A binder at this site on an ABM domain-containing protein from Planctomycetota has to meet two kinds of chemistry at once. A helix presents mostly nonpolar side chains, with a glutamine at one end, while the strand beside it offers backbone groups for hydrogen bonding among lysines and small residues. All structures here were modeled, so every effect on binding is a prediction.

Target sequence: MSVLSVFHIEVHPEQEKAFVADVLATFPIAQKQKGLKGAKAYVPVGEKYKYLLITEWESEKDIKNWMENPDHKKVIAKAGKYVKDHCIKRYSPK

Starting nanobody (VHH) sequence: EVQLVESGGGLVQAGGSLRLSCVASGIRFKQFILAWYRQPPGNERDWVATIWREFSNVADSVKGRFTVSRDNAKNTLYLQMNSLEPEDTATYYCWDGNTNIWGQGTLVTVSS

Predicted complex (target, then binder):
């Protein structure tokens, strides 16, 4: 049963380029992680400096393993400087 | 069925340039997250470059030498490789993040 991790992010305007560059550099780490099914990114229509990141995983265990990955944690710790606000939720089919 | 086909690899001398292409069928790239990876002989697959919308990033080892771009009208992802070094010798793979699909690869050999 696949599980989605949905991450809404608002960044400081002056940090947008650095934020996106770091996000793009996390995909090598995610790609090596067991259970990744896909990754998509979106921007809201008519808004700036907000992003929607969606990753799809084979299981919730795979998401937990991803969140515990030491290399991913390093990128998350660095990314905190860019982020003005964020929200993350997990979704599964019923 | 979604397929990704890389091309443009070959033998080149150090200091030379190559441009790789990745053409998709069965899907339109649109604004997907797309990437290039490479696998040197006897080694693991390494990240090279990622592009999303107008944004891109490249691995430190190729910064200033490689550029990733795309042409949505041709459904094609590109990797421009300049100032090639023997260490760039690898099979280069295209990756589509939306479907998590890989191409079969194109071999680049850089001779000294």
């Amino acid at each position: 049963m696949s599980v989605l991790s949905v991450f809404h992010i608002e960044v400081h305007p002056e940090q947008e380029k650095a934020f996106v560059a770091d996000v793009l550099a996390t995909f090598p780490i995610a790609q090596k992680q067991k259970g990744l099914k896909g990754a998509k990114a979106y921007v809201p229509v008519g808004e700036k400096y907000k992003y929607l990141l969606i990753t799809e995983w084979e299981s919730e265990k795979d998401i937990k393993n991803w969140m515990e990955n030491p290399d991913h944690k390093k990128v998350i710790a660095k990314a905190g400087k860019y982020v003005k606000d964020h929200c993350i939720k997990r979704y599964s089919p019923k | 069925e979604v397929q990704l086909v890389e091309s443009g690899g070959g033998l080149v001398q150090a200091g030379g340039s190559l441009r790789l292409s990745c053409v998709a069928s069965g899907i339109r790239f649109k604004q997907f997250i797309l990437a290039w990876y490479r696998q040197p002989p006897g080694n693991e697959r390494d990240w090279v470059a990622t592009i999303w919308r107008e944004f891109s990033n490249v691995a430190d080892s190729v910064k200033g030498r490689f550029t990733v771009s795309r042409d949505n009208a041709k459904n094609t992802l590109y990797l421009q490789m300049n100032s090639l070094e023997p260490e760039d010798t690898a099979t280069y793979y295209c990756w589509d993040g939306n479907t998590n699909i890989w191409g079969q690869g194109t071999l680049v050999t850089v001779s000294s």

Residues are numbered sequentially along each chain, with no antibody numbering scheme. At the start, the binder's CDR2 lay against target V20, A21 and L24 and reached the strand around A41. CDR1 covered target F27, while CDR3 and the framework met the region around target Q31. This design was the first running best.

## Variant 1

The replacements were T50->I + N100->T. In CDR2, T50 had rested on target L24; in CDR3, N100 had hydrogen-bonded to target Q31 and the L36 backbone and touched K37. The pair underperformed in silico. I50 reached target F27 as well as L24, but T100 made no lasting contact, and binder N57 left L24. The lost hydrogen bonds may have outweighed the added nonpolar contact, though neither replacement was tested alone.

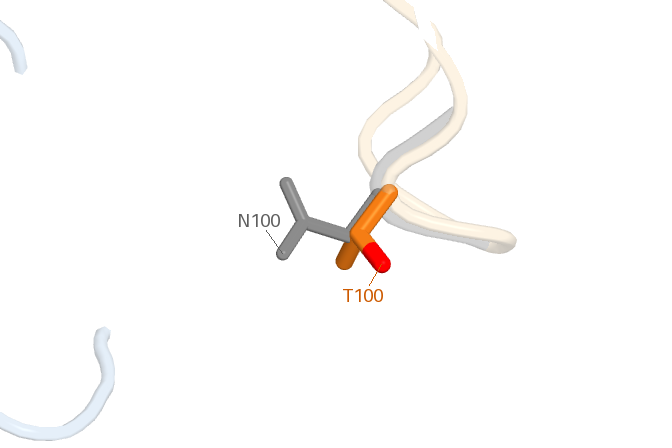
N100->T with the old binder laid onto the new pose, the old side chain gray and the new one orange; target residues, blue in these close-ups, are too distant to be drawn. These views use one predicted model apiece and draw its polar contacts as dashes; a bond that most other predictions lack is treated as absent in the text.

## Variant 2

N98->D changed a CDR3 residue that had leaned on target K40 and hydrogen-bonded to it. It was predicted to be harmless but no help, and was not kept. D98 formed a salt bridge with K40, perhaps only an even trade for the hydrogen bond, since charged groups are costly to draw out of water.

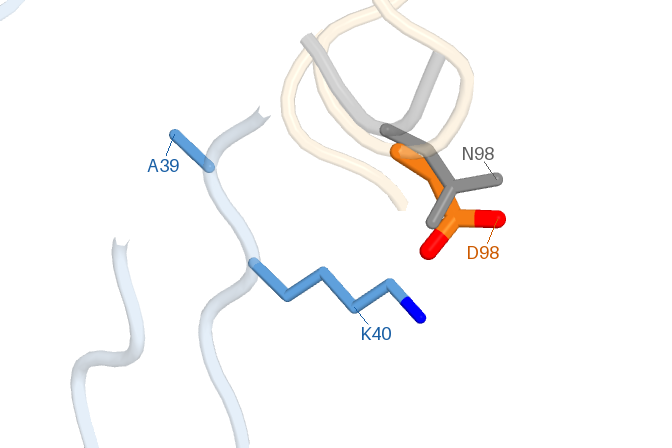
N98->D with target A39 and K40.

## Variant 3

F55->V + N98->D altered CDR2's contact with target V20 and CDR3's with K40. Together they were predicted to impair binding. V55 touched target V20 and L24 and the salt bridge formed again, but binder I33 lost target A41. Because D98 alone had been neutral, the loss of the phenyl ring was the likelier cause.

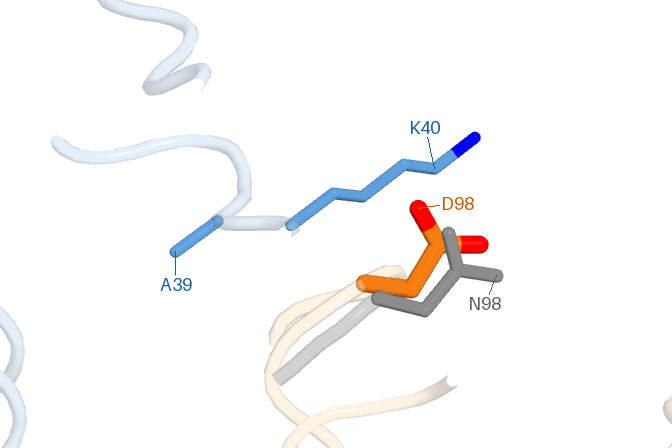
N98->D with target A39 and K40.

## Variant 4

K30->S shortened a CDR1 residue that had no persistent contact with the target. Predicted binding was essentially unchanged, and the starting design remained the running best. S30 also stayed clear of the target, suggesting that this position lay outside the interface.

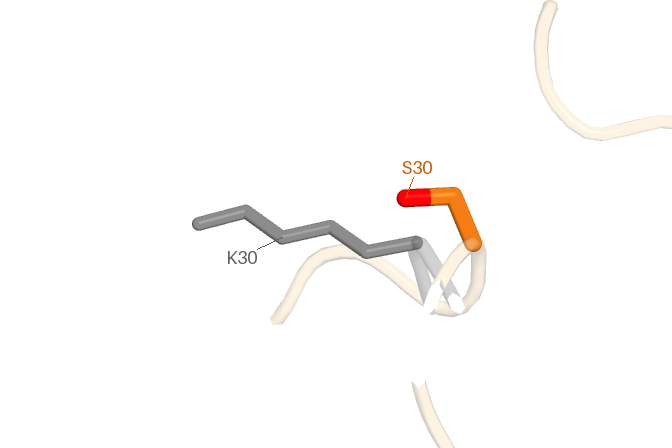
K30->S, with no target residue near enough to draw.

## Variant 5

S56->W + N57->F put aromatic rings into CDR2. S56 had only grazed target L24, whereas N57 had touched A21 and L24 and hydrogen-bonded to the A21 backbone. The calculation disfavored this variant. W56 found no stable partner, and F57 lay on target L24 and A25 without the hydrogen bond. The added bulk may have fitted poorly against the helix, but the two effects could not be separated.

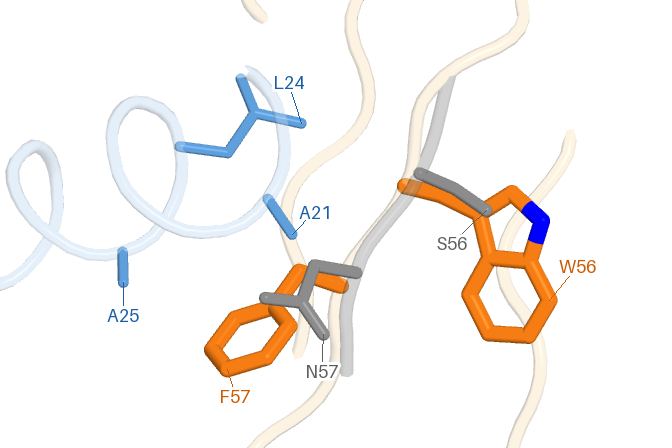
S56->W + N57->F with target A21, L24 and A25.

## Variant 6

F55->I replaced the CDR2 ring over target V20 with a branched aliphatic chain. By the model, this design was less likely to bind. I55 still touched V20 and binder N98 gained a backbone hydrogen bond with target A39, but binder N57 lost target L24. Hydrophobicity alone seemed insufficient at position 55, where a broad, flat ring may cover the helix better.

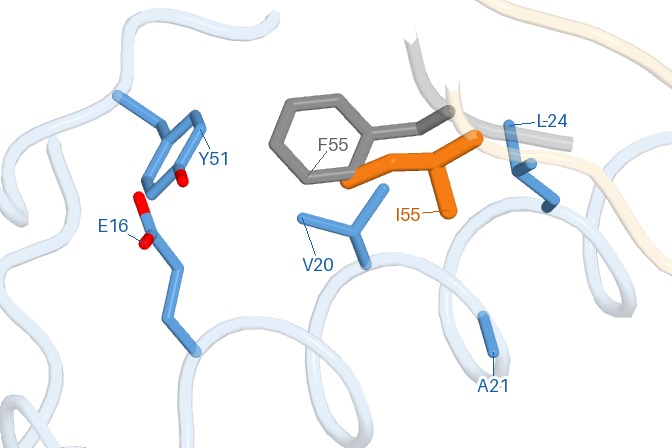
F55->I with target E16, V20, A21, L24 and Y51.

## Variant 7

N57->S shortened the CDR2 side chain that touched target A21 and L24 and bonded to the A21 backbone. It performed about as well as the running best in silico and was not adopted. S57 only brushed target A21, L24 and A25. The hydrogen bond therefore seemed dispensable, which made its loss a weak explanation for variant 5.

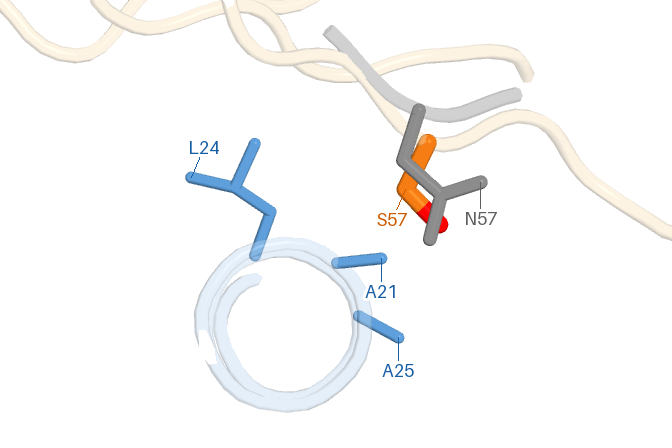
N57->S with target A21, L24 and A25.

## Variant 8

Q31->N removed one methylene from the binder's own Q31, a CDR1 residue with no lasting target contact. The replacement was predicted to improve binding, and this design became the running best. N31 hydrogen-bonded to the backbone of target A41. Binder W95 also gained target F27, while binder Y37 lost target Q31. The shorter side chain probably held its amide at a better distance from the strand.

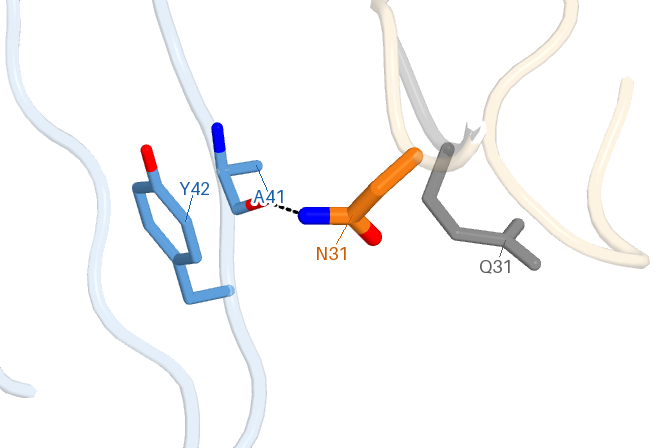
Binder Q31->N with target A41 and Y42.

## Variant 9

W52->Y changed a CDR2 residue that had lain against target A41, Y42 and Y51 and hydrogen-bonded to the A41 backbone. It was predicted to be harmful. Y52 kept a bond to that backbone and touched target L24, but lost Y42 and Y51, and binder N31 lost its bond to A41. Binder W47 and N57 gained helix contacts, yet these apparently could not replace the larger indole's coverage of the target's tyrosines.

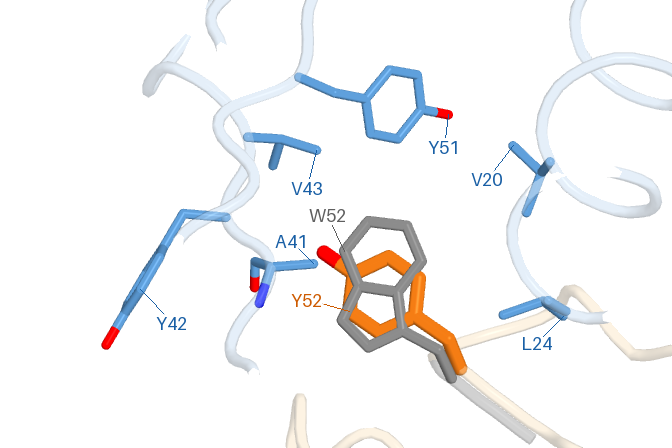
W52->Y with target V20, L24, A41, Y42, V43 and Y51.

## Variant 10

In I33->V + N98->D, the old CDR1 isoleucine had spanned target F27, A39 and K40, and N98 had touched K40. The running best outperformed this variant in silico. V33 reached only F27, while D98 made its salt bridge. Binder N31 lost its hydrogen bond and W95 lost target F27, although W47 gained target A25. With D98 neutral on the earlier design, the likelier fault was a valine too short to bridge helix and strand.

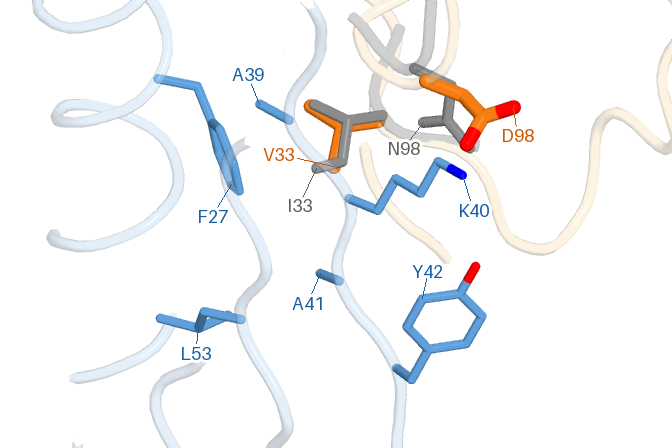
I33->V + N98->D with target F27, A39, K40, A41, Y42 and L53.

## Variant 11

G97->F + N100->Q enlarged two CDR3 residues. G97 had formed a backbone-to-backbone hydrogen bond with target A39, and N100 had bonded to the target L36 backbone. The calculation favored the pair, and both were carried into the new running best. Those bonds survived, while F97 added contact with target F27 and Q31, and Q100 with K37 and G38. Binder N57 regained target A21, though N31 lost its hydrogen bond and W95 lost target F27. Covering more surface while preserving the backbone bonds probably helped, but neither replacement could be credited alone.

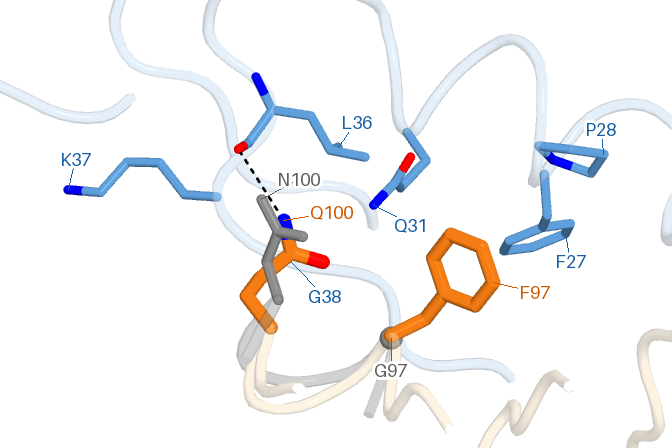
G97->F + N100->Q with target F27, P28, Q31, L36, K37 and G38.

## Variant 12

F97->W enlarged the CDR3 ring that sat on target F27 and Q31, at the residue whose backbone paired with A39. The model judged this design less likely to bind. W97 extended to target L36 and binder Y37 gained a hydrogen bond to target Q31, but the backbone bond to A39 disappeared. The indole may have been too large to let the loop stay against the strand.

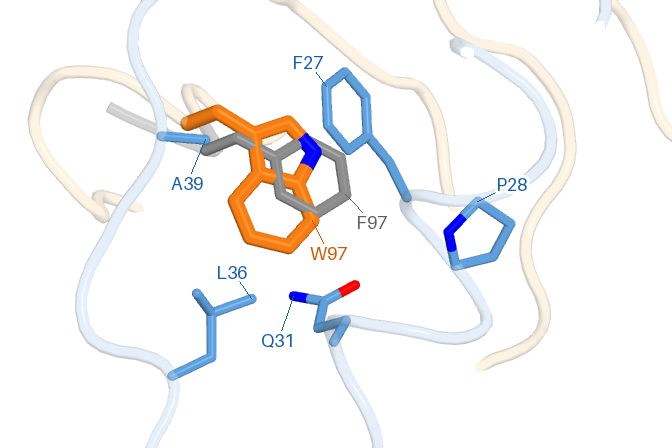
F97->W with target F27, P28, Q31, L36 and A39.

## Variant 13

F55->V + S56->E changed neighbors in CDR2. F55 now touched target E16 and V20, while S56 skimmed A21 and L24. The combination was predicted to impair binding severely. V55 contacted target V20, A21 and L24 but not E16, E56 remained marginal, and binder N57 lost A21. Besides removing the ring, the variant put a carboxylate near nonpolar surface with no charged partner, a plausible further cost.

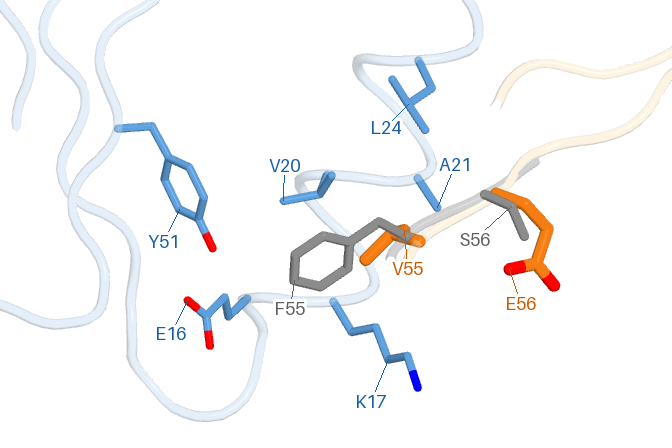
F55->V + S56->E with target E16, K17, V20, A21, L24 and Y51.

## Variant 14

I33->R introduced a charge where the CDR1 isoleucine had nestled among target F27, A39, K40 and A41. This variant underperformed by a wide margin in silico. The model could not place it reliably, so its contacts were unknown. A long, positive side chain probably suited neither the largely nonpolar patch nor the nearby lysine.

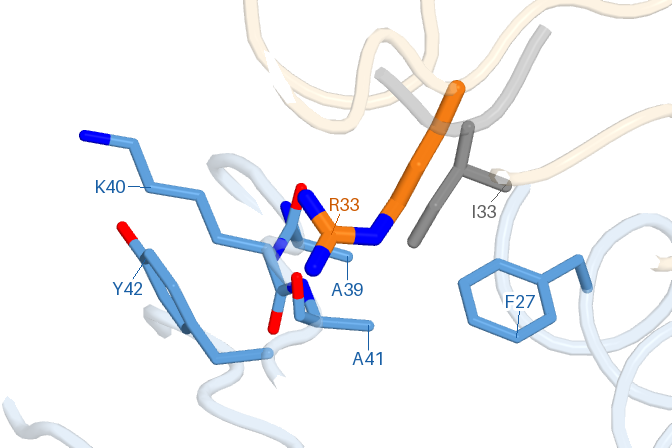
I33->R, laid onto the earlier design's pose, with target F27, A39, K40, A41 and Y42.

## Variant 15

T50->R + S56->N replaced two small CDR2 residues, T50 resting on target L24 and S56 lightly touching A21 and L24. The calculation strongly disfavored the pair, and the position of the binder was uncertain. Forcing arginine against a leucine was a plausible cause, but without dependable contacts or separate tests this remained a guess.

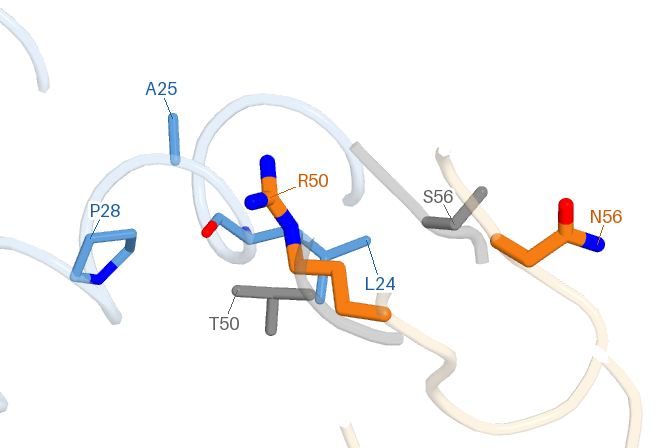
T50->R + S56->N with target L24, A25 and P28.

## Variant 16

F97->V removed the CDR3 ring from target F27 and Q31. It was predicted to be harmless, with no clear gain, so F97 stayed. V97 kept target F27 and the backbone bond with A39. Binder N31 and N98 gained hydrogen bonds to the target's A41 and A39 backbone, respectively, and W52 reached target L24. Position 97 apparently needed no ring, provided its side chain left the backbone pairing intact.

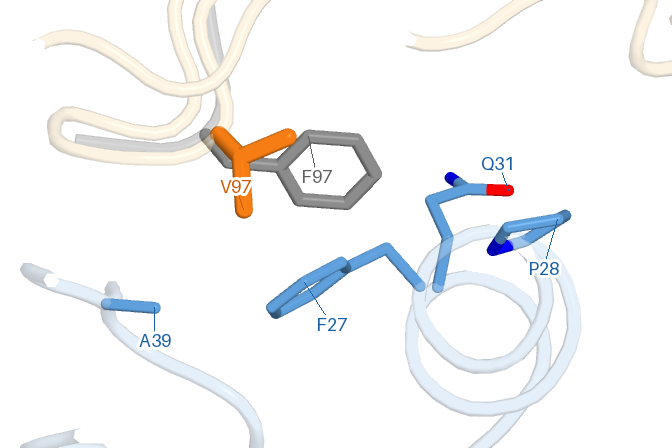
F97->V with target F27, P28, Q31 and A39.

## Variant 17

F55->V, this time alone, shrank the CDR2 residue touching target E16 and V20. Binding was predicted to suffer. V55 touched target V20 and A21 but lost E16, and binder W102 lost target Q31. This again suggested that the ring's reach mattered. The drop was smaller than in variant 13, implying that S56->E had added to the damage there.

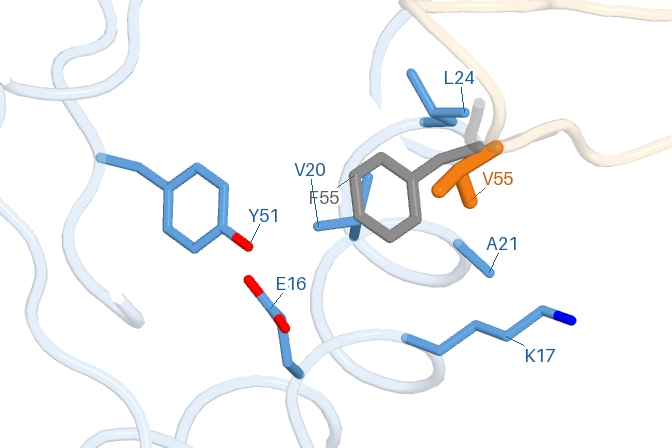
F55->V with target E16, K17, V20, A21, L24 and Y51.

## Variant 18

W95->H put a smaller, more polar ring at a CDR3 position that had pressed against target Q31. It was predicted to be helpful and was carried into the running best. H95 kept that contact and added a hydrogen bond to the glutamine. Binder Q100 also bonded to target Q31, and N31 recovered its bond to the A41 backbone, while Q100 lost target G38 and W102 lost Q31. The target's amide seemed better served by polar partners than by bulky cover.

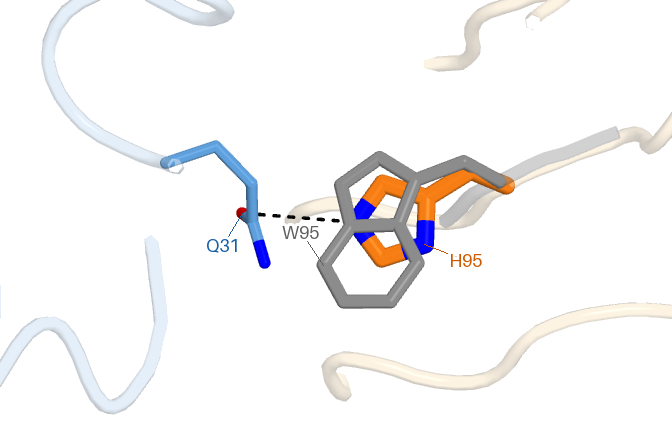
W95->H with target Q31.

## Variant 19

N98->P replaced a CDR3 residue that by now made only faint contact with target G38, A39 and K40. The variant was less likely to bind, by the model. P98 sat against A39 and K40, but binder N31 lost its bond to target A41. Proline restricts the backbone and lacks an amide hydrogen, so it may have distorted the loop in a way that aspartate had not.

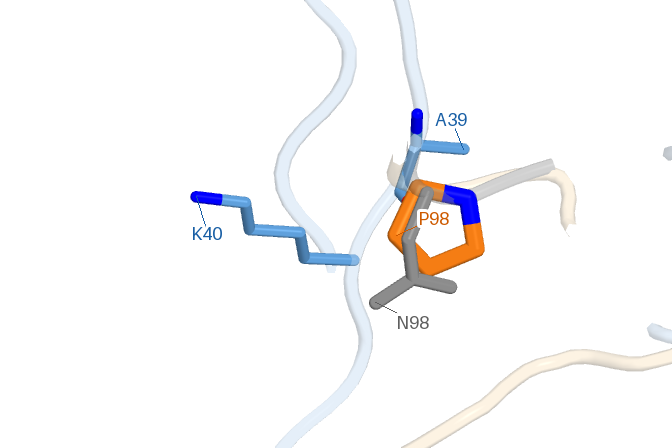
N98->P with target A39 and K40.

## What the predictions favor

The best design overall was variant 18, carrying Q31->N + W95->H + G97->F + N100->Q. It far outperformed the starting design in silico, and its interface was modeled with confidence.

Final sequence: EVQLVESGGGLVQAGGSLRLSCVASGIRFKNFILAWYRQPPGNERDWVATIWREFSNVADSVKGRFTVSRDNAKNTLYLQMNSLEPEDTATYYCHDFNTQIWGQGTLVTVSS

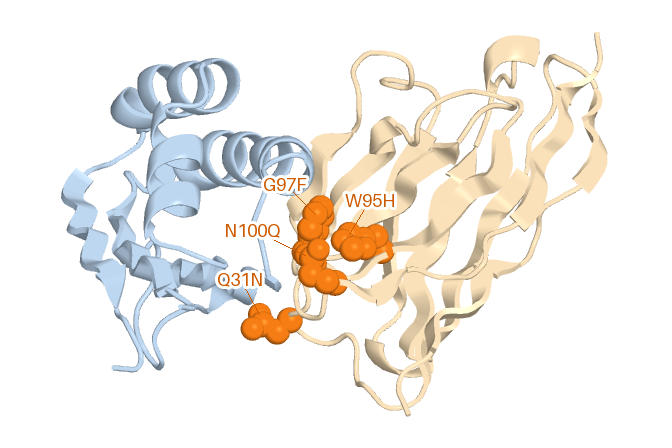
The final complex, with the target pale blue, the binder pale orange and the side chains that differ from the start as orange spheres.

Across the nonpolar surface, the predictions favored binder I33 spanning target F27 and the strand, W52 reaching target Y42 and Y51, and the F55 ring over target V20. Binder T50 on target L24 and framework W47 on A25 and P28 completed this cover. Position 97 accepted phenylalanine or valine against target F27, with its backbone bonded to A39.

The favored polar groups were neutral and well placed: binder N31 at the target's A41 backbone, and H95 and Q100 around target Q31. A salt bridge to target K40 brought no predicted gain, and serine was tolerated at binder positions 30 and 57.

The calculations argued against shrinking binder residues 33, 52 or 55, and against tryptophan at 97 or proline at 98. Above all, they discouraged charge beside the nonpolar surface: the largest predicted losses came with arginine at binder 33 and with the paired replacements that included arginine at 50 or glutamate at 56.